# Mutating a nanobody against the FAD assembly factor SdhE

The starting design was a nanobody (VHH) directed at SdhE from a Rhodospirillaceae bacterium. Residues are numbered sequentially along each chain, not by an antibody scheme.

Target sequence: MPAPLDIRRRQVRFRCWHRGTREMDLLLGRFADEHLVDLTEEGLGQLEALLEAPDPQLYAWYSGREPVPATYDTFVMRLFKNFRFTPPQP

Starting nanobody: EVQLVESGGGTVQPGGSLRLSCEVSGTGFRFLLWGWDRQAPGKQRELVATISKGGSINYADSVKGRFAISRDKDKNTVYLEMNNLKPEDTAVYYCDVMALDLRTGKYGESWGQGTQVTVSS

All structures and effects described here were computed, and none was measured.

All three binding loops met the target. In CDR1, the binder's R30 formed a salt bridge with target D38, while its L32 and L33 covered a helical patch around target F75, L79 and N82. CDR2 hydrogen-bonded to target E34 and R84, and its K53 also paired with target D38. In CDR3, M98 and Y107 lay against target F75, and the binder's E109 paired with target R78.

Each candidate was built on, and compared with, the best design so far, called the template. Mutations always refer to the binder.

## A99P

A99, in CDR3, only grazed target F75. My read on A99P was no real difference in predicted affinity, so the template stayed. The proline made no lasting contact with SdhE.

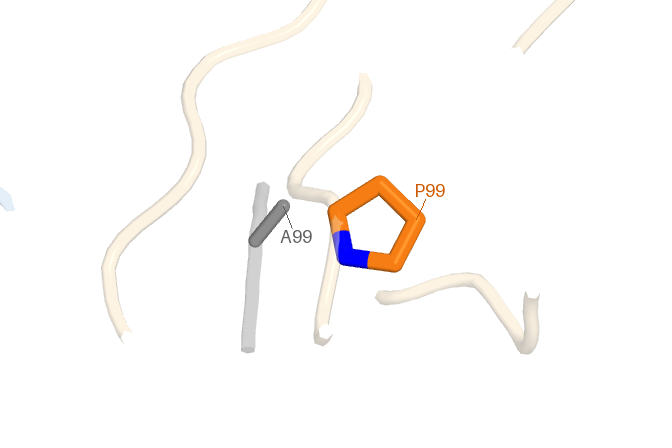
A99P, with no target residue near enough to draw; close-ups show old side chains in gray, new ones in orange and target residues in blue. Throughout, dashed lines are the polar contacts of just the one model drawn; the text follows the consensus of the predictions, so the two can differ.

## G108P

G108, also in CDR3, likewise brushed target F75. Computed against the template, G108P was positive for binding and was carried forward.

The proline found no steady partner, and the shifts elsewhere matched those seen with A99P, so contacts did not explain the gain. Proline restricts the backbone and may have steadied the loop here.

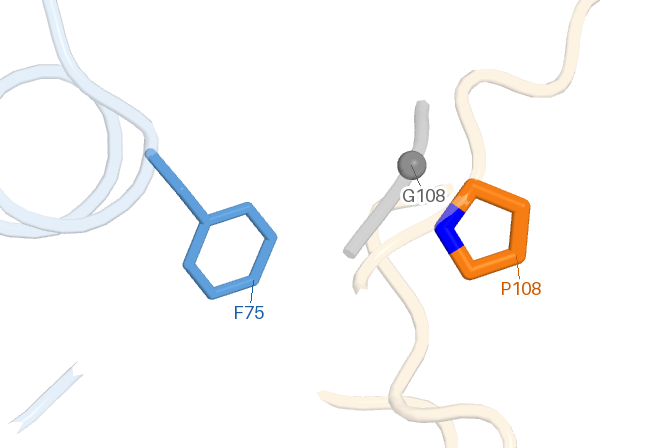
G108P beside target F75.

## K53M/G105T

K53 in CDR2 formed a salt bridge with target D38, and G105 in CDR3 skimmed target T40. Following K53M/G105T, the complex was predicted to be far less stable, and the pair was dropped.

The binder could not be placed reliably. Losing the lysine's charge was a possible cause, but neither mutation was tested alone.

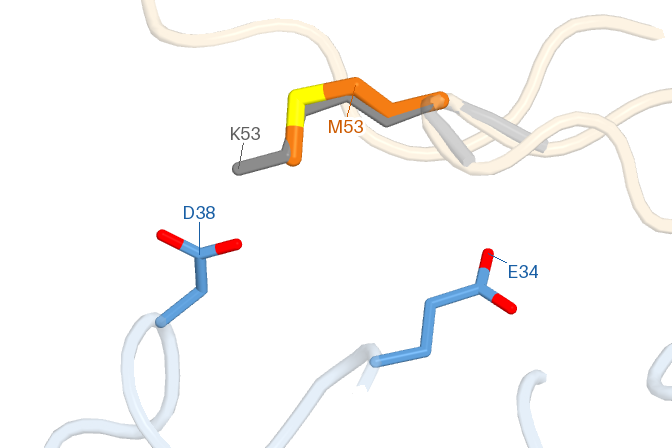
K53M with target E34 and D38.

## S56E

In CDR2, S56 rested on target F83 and hydrogen-bonded to the backbone of target R84. I read S56E as a large predicted loss in affinity, and serine stayed.

No dependable binding arrangement emerged. A carboxylate may have been unwelcome between the target's acidic E34 and nonpolar F83.

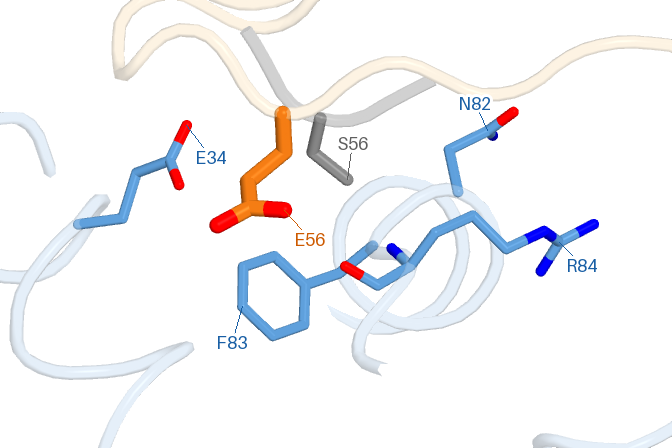
S56E with target E34, N82, F83 and R84.

## S56F/I57Y

This candidate replaced the same serine along with its neighbor I57, which hardly reached target R84. The computed outcome was positive for binding, and S56F/I57Y became the template.

F56 packed against target E34, F83, T86 and P88, and Y57 against target Q89. The aromatic rings probably helped by covering more of the target's C-terminal loop, though this candidate alone could not divide the credit.

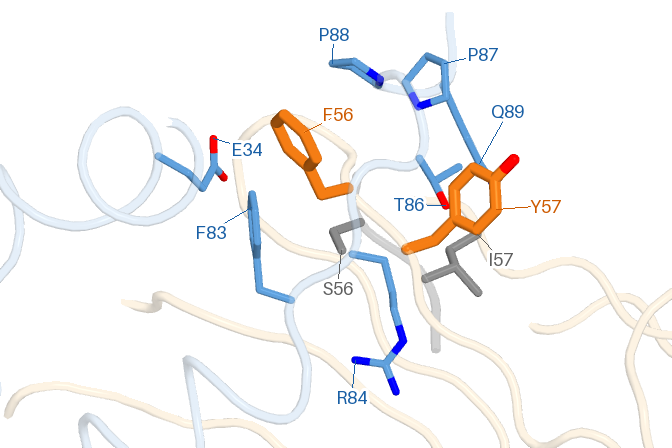
S56F/I57Y with target E34, F83, R84 and T86 through Q89.

## Y57G

The binder's Y57 leaned on target Q89. Following Y57G, the modelled complex was less stable, so tyrosine was retained.

Glycine lost that contact, and the binder's F56 and S52 stopped packing against target E34. New hydrogen bonds to target N82 apparently did not compensate, suggesting that the tyrosine helped seat CDR2.

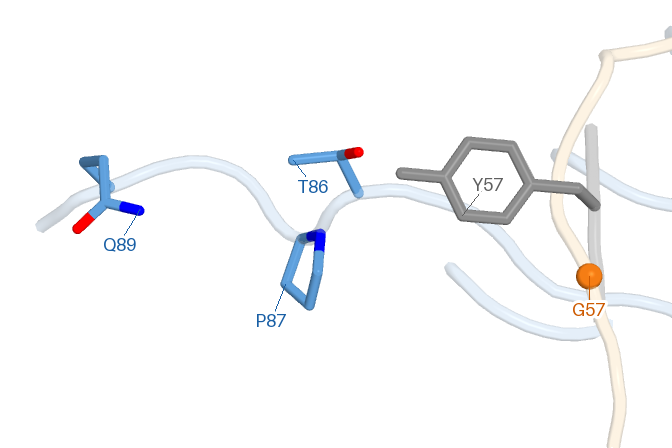
Y57G with target T86, P87 and Q89.

## F56S/Y57T

Together, the binder's F56 and Y57 touched target E34, F83, T86, P88 and Q89. My read on F56S/Y57T was an expected loss in affinity, leaving the template unchanged.

Serine regained its hydrogen bond to the backbone of target R84, while threonine scarcely met the target. Small polar groups seemed a poor substitute for aromatic packing.

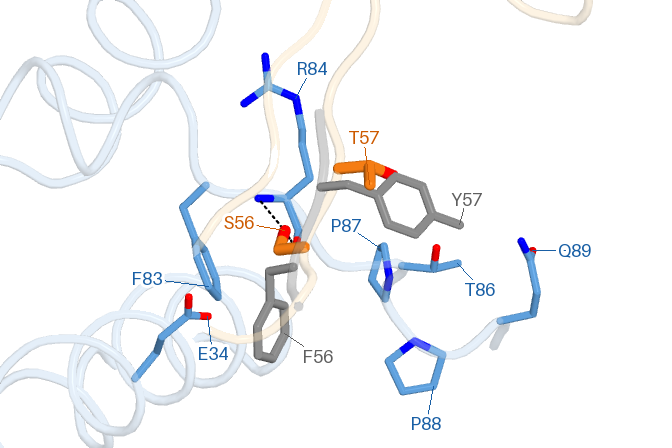
F56S/Y57T with target E34, F83, R84 and T86 through Q89.

## N58G

N58, in CDR2, both hydrogen-bonded to and lay against target R84. Computed against the template, N58G was strongly positive for binding and was adopted.

Glycine itself made little contact. However, the binder's Y57 gained a backbone-to-backbone hydrogen bond with target T86, its F56 reached target R30, and its M98 reached target N82. Removing the side chain probably let CDR2 and the target's loop settle together. A residue can make good contacts and still obstruct a better arrangement.

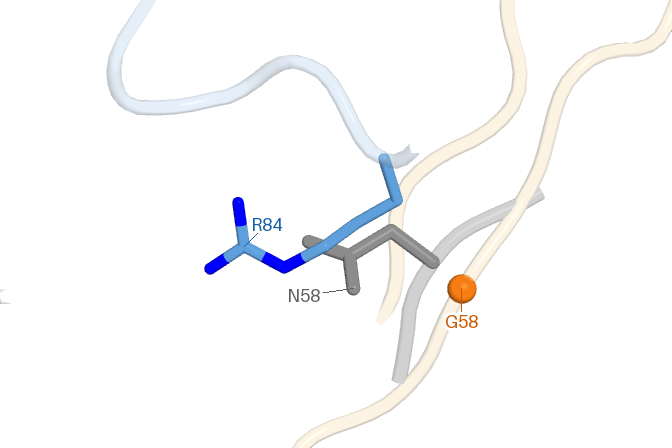
N58G near target R84, with the old binder laid onto the new pose.

## G55A/Y107D

G55 in CDR2 lightly touched target E34 and T86 through P88. Y107 in CDR3 hydrogen-bonded to target T40 and rested on target F75. Following G55A/Y107D, predicted stability fell sharply, and neither mutation was kept.

A55 gained contacts with target P88 and Q89. D107 still touched target F75 but lost the bonds to T40, and the binder's R30 lost its salt bridge. A short, charged replacement for tyrosine was a plausible culprit, although the alanine could not be cleared.

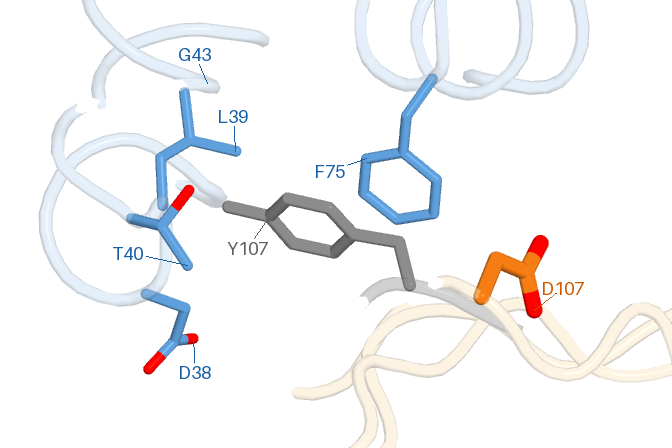
Y107D with target D38, L39, T40, G43 and F75.

## K53Y

The binder's K53 held target D38 through its charge and target E34 through its backbone. I read K53Y as making no real difference to predicted affinity, and lysine stayed.

Tyrosine kept the backbone bond and gave up the salt bridge. That bridge therefore looked dispensable, which weakened charge loss as the sole explanation for K53M/G105T.

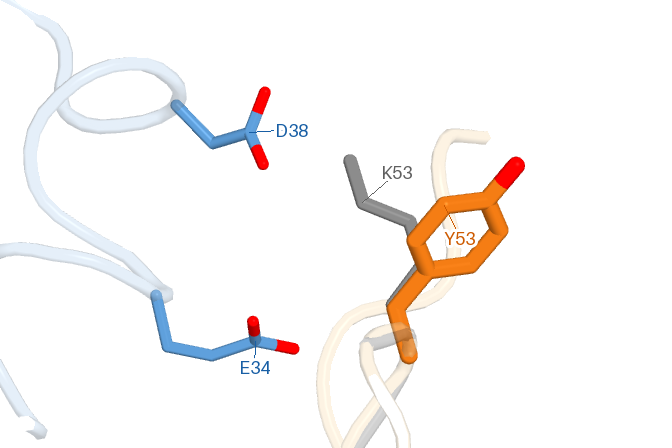
K53Y with target E34 and D38.

## W34Y

The binder's W34, in CDR1, had no persistent contact with SdhE. The computed outcome of W34Y was positive for binding, and it joined the template.

Tyrosine made no steady contact either, and some packing against target D38 and T40 disappeared elsewhere. Contacts did not account for the gain, but the smaller ring may have changed how the loops were supported.

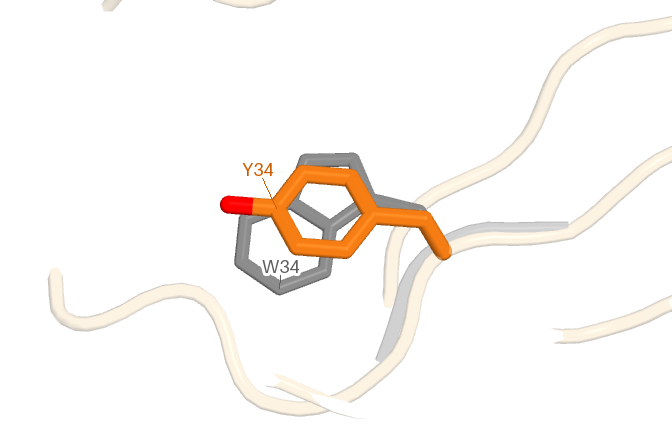
W34Y, with no target residue close enough to draw.

## R30K

The binder's R30, in CDR1, formed a salt bridge with target D38. Following R30K, the modelled complex was about equally stable, so arginine remained.

Lysine preserved the bridge and also packed against target D38, suggesting that either positive side chain could serve.

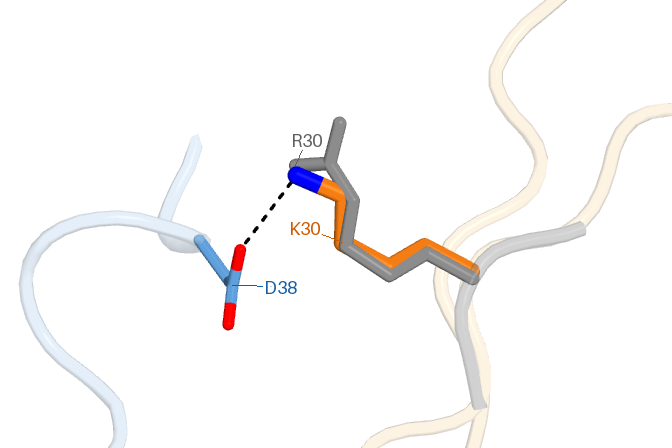
The binder's R30K beside target D38.

## F56K

The binder's F56 now nestled among target R30, E34, F83, F85, P87 and P88. My read on F56K was a large predicted loss in affinity, and it was discarded.

Lysine formed a salt bridge with target E34 and still touched F83 and F85, but lost target R30 and both prolines. The new charge pair apparently could not replace a broad nonpolar ring.

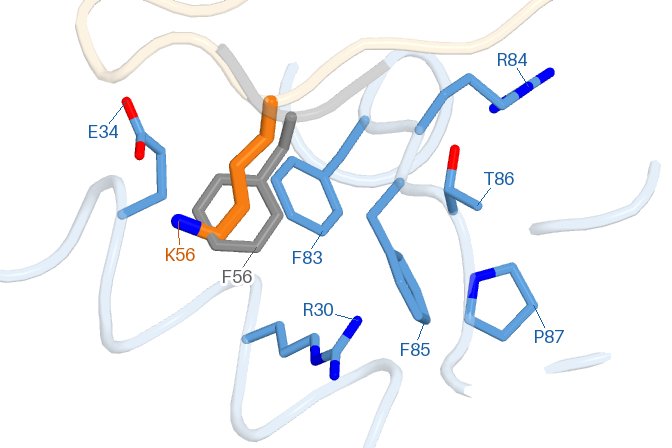
F56K with target R30, E34 and F83 through P87.

## F56S

This mutation removed the same ring from between the target's helix and C-terminal loop. Computed against the template, F56S was strongly negative for binding, so phenylalanine stayed.

Serine hydrogen-bonded to target E34 but packed only against that residue and target F83. The binder's S52 and K53 also lost contacts with E34. Serine was probably too small to fill the site.

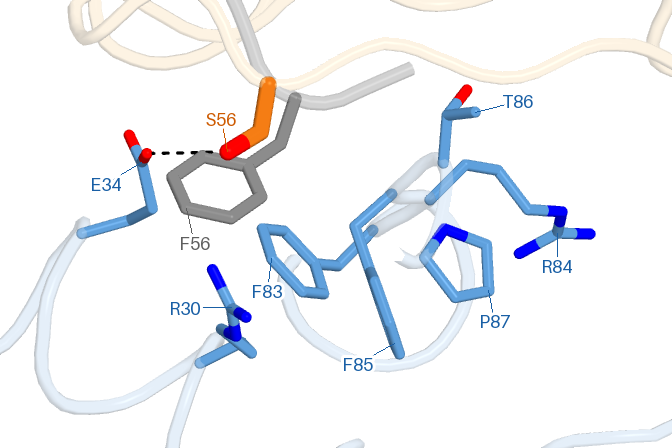
F56S with target R30, E34 and F83 through P87.

## L33M/G54M

L33 in CDR1 sat against target L79 and N82, while G54 in CDR2 bonded to target E34 through its backbone. Following L33M/G54M, the complex was predicted to be much less stable, and the template was retained.

Both methionines kept those contacts and added packing, M33 on target F83 and M54 on target E34. Elsewhere, the binder's Y57 lost a backbone bond to target R84, and its E109 lost the salt bridge to target R78. Either replacement may have nudged the interface out of register.

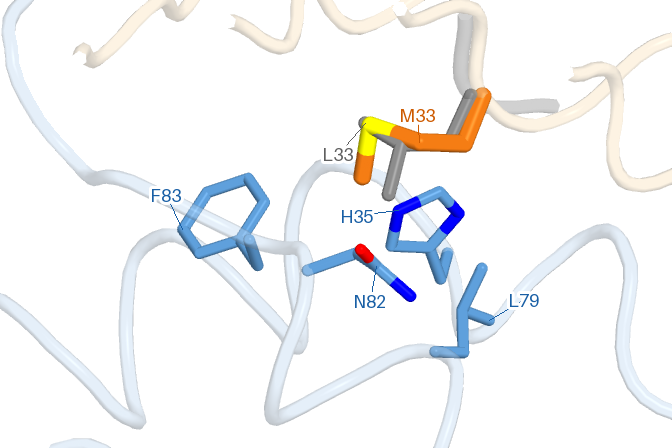
L33M with target H35, L79, N82 and F83.

## Y57T

The binder's Y57 paired backbone to backbone with target R84 and T86 and also packed against T86. I read Y57T as a large loss in predicted affinity, so it was not kept.

Threonine only grazed target R84, and the backbone bonds vanished. As Y57G had suggested, the aromatic side chain probably helped position this stretch of CDR2.

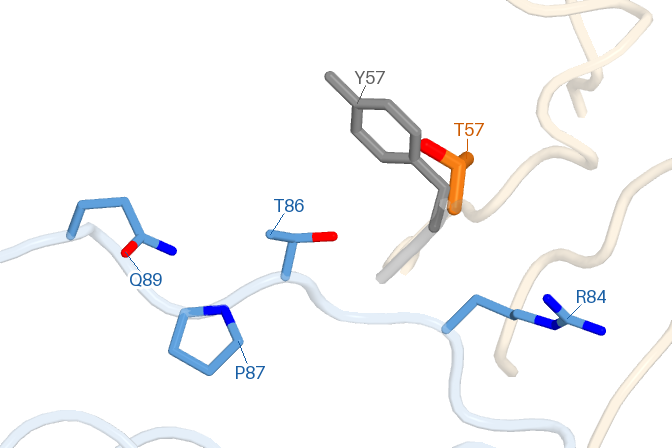
Y57T with target R84, T86, P87 and Q89.

## The resulting design

The best design carried W34Y/S56F/I57Y/N58G/G108P. It was predicted to bind far better than the start, with a confidently modelled interface.

Final nanobody: EVQLVESGGGTVQPGGSLRLSCEVSGTGFRFLLYGWDRQAPGKQRELVATISKGGFYGYADSVKGRFAISRDKDKNTVYLEMNNLKPEDTAVYYCDVMALDLRTGKYPESWGQGTQVTVSS

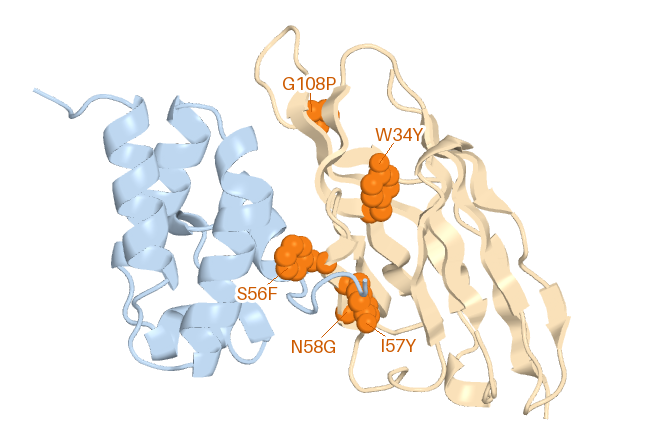
The final complex, with the target in pale blue, the binder in pale orange and the changed side chains as orange spheres.

## What SdhE wants from a binder

The predictions favored a CDR2 fitted closely to the target's C-terminal loop. That meant phenylalanine at binder position 56 to span helix and loop, tyrosine at 57 with its backbone paired to target R84 and T86, and glycine at 58, probably to make room. They also favored the binder's Y34 and P108, apparently for indirect reasons.

The rest of the modelled interface used the binder's nonpolar L32, L33 and M98 around target F75 and L79, its residues 52 to 54 bonded to target E34, its Y107 bonded to target T40, and its E109 paired with target R78. Binder position 30 accepted arginine or lysine, and 53 accepted lysine or tyrosine.

The predictions disfavored small or charged residues at binder position 56, and glycine or threonine at 57. K53M/G105T, G55A/Y107D and L33M/G54M were disfavored as pairs, even where they added contacts.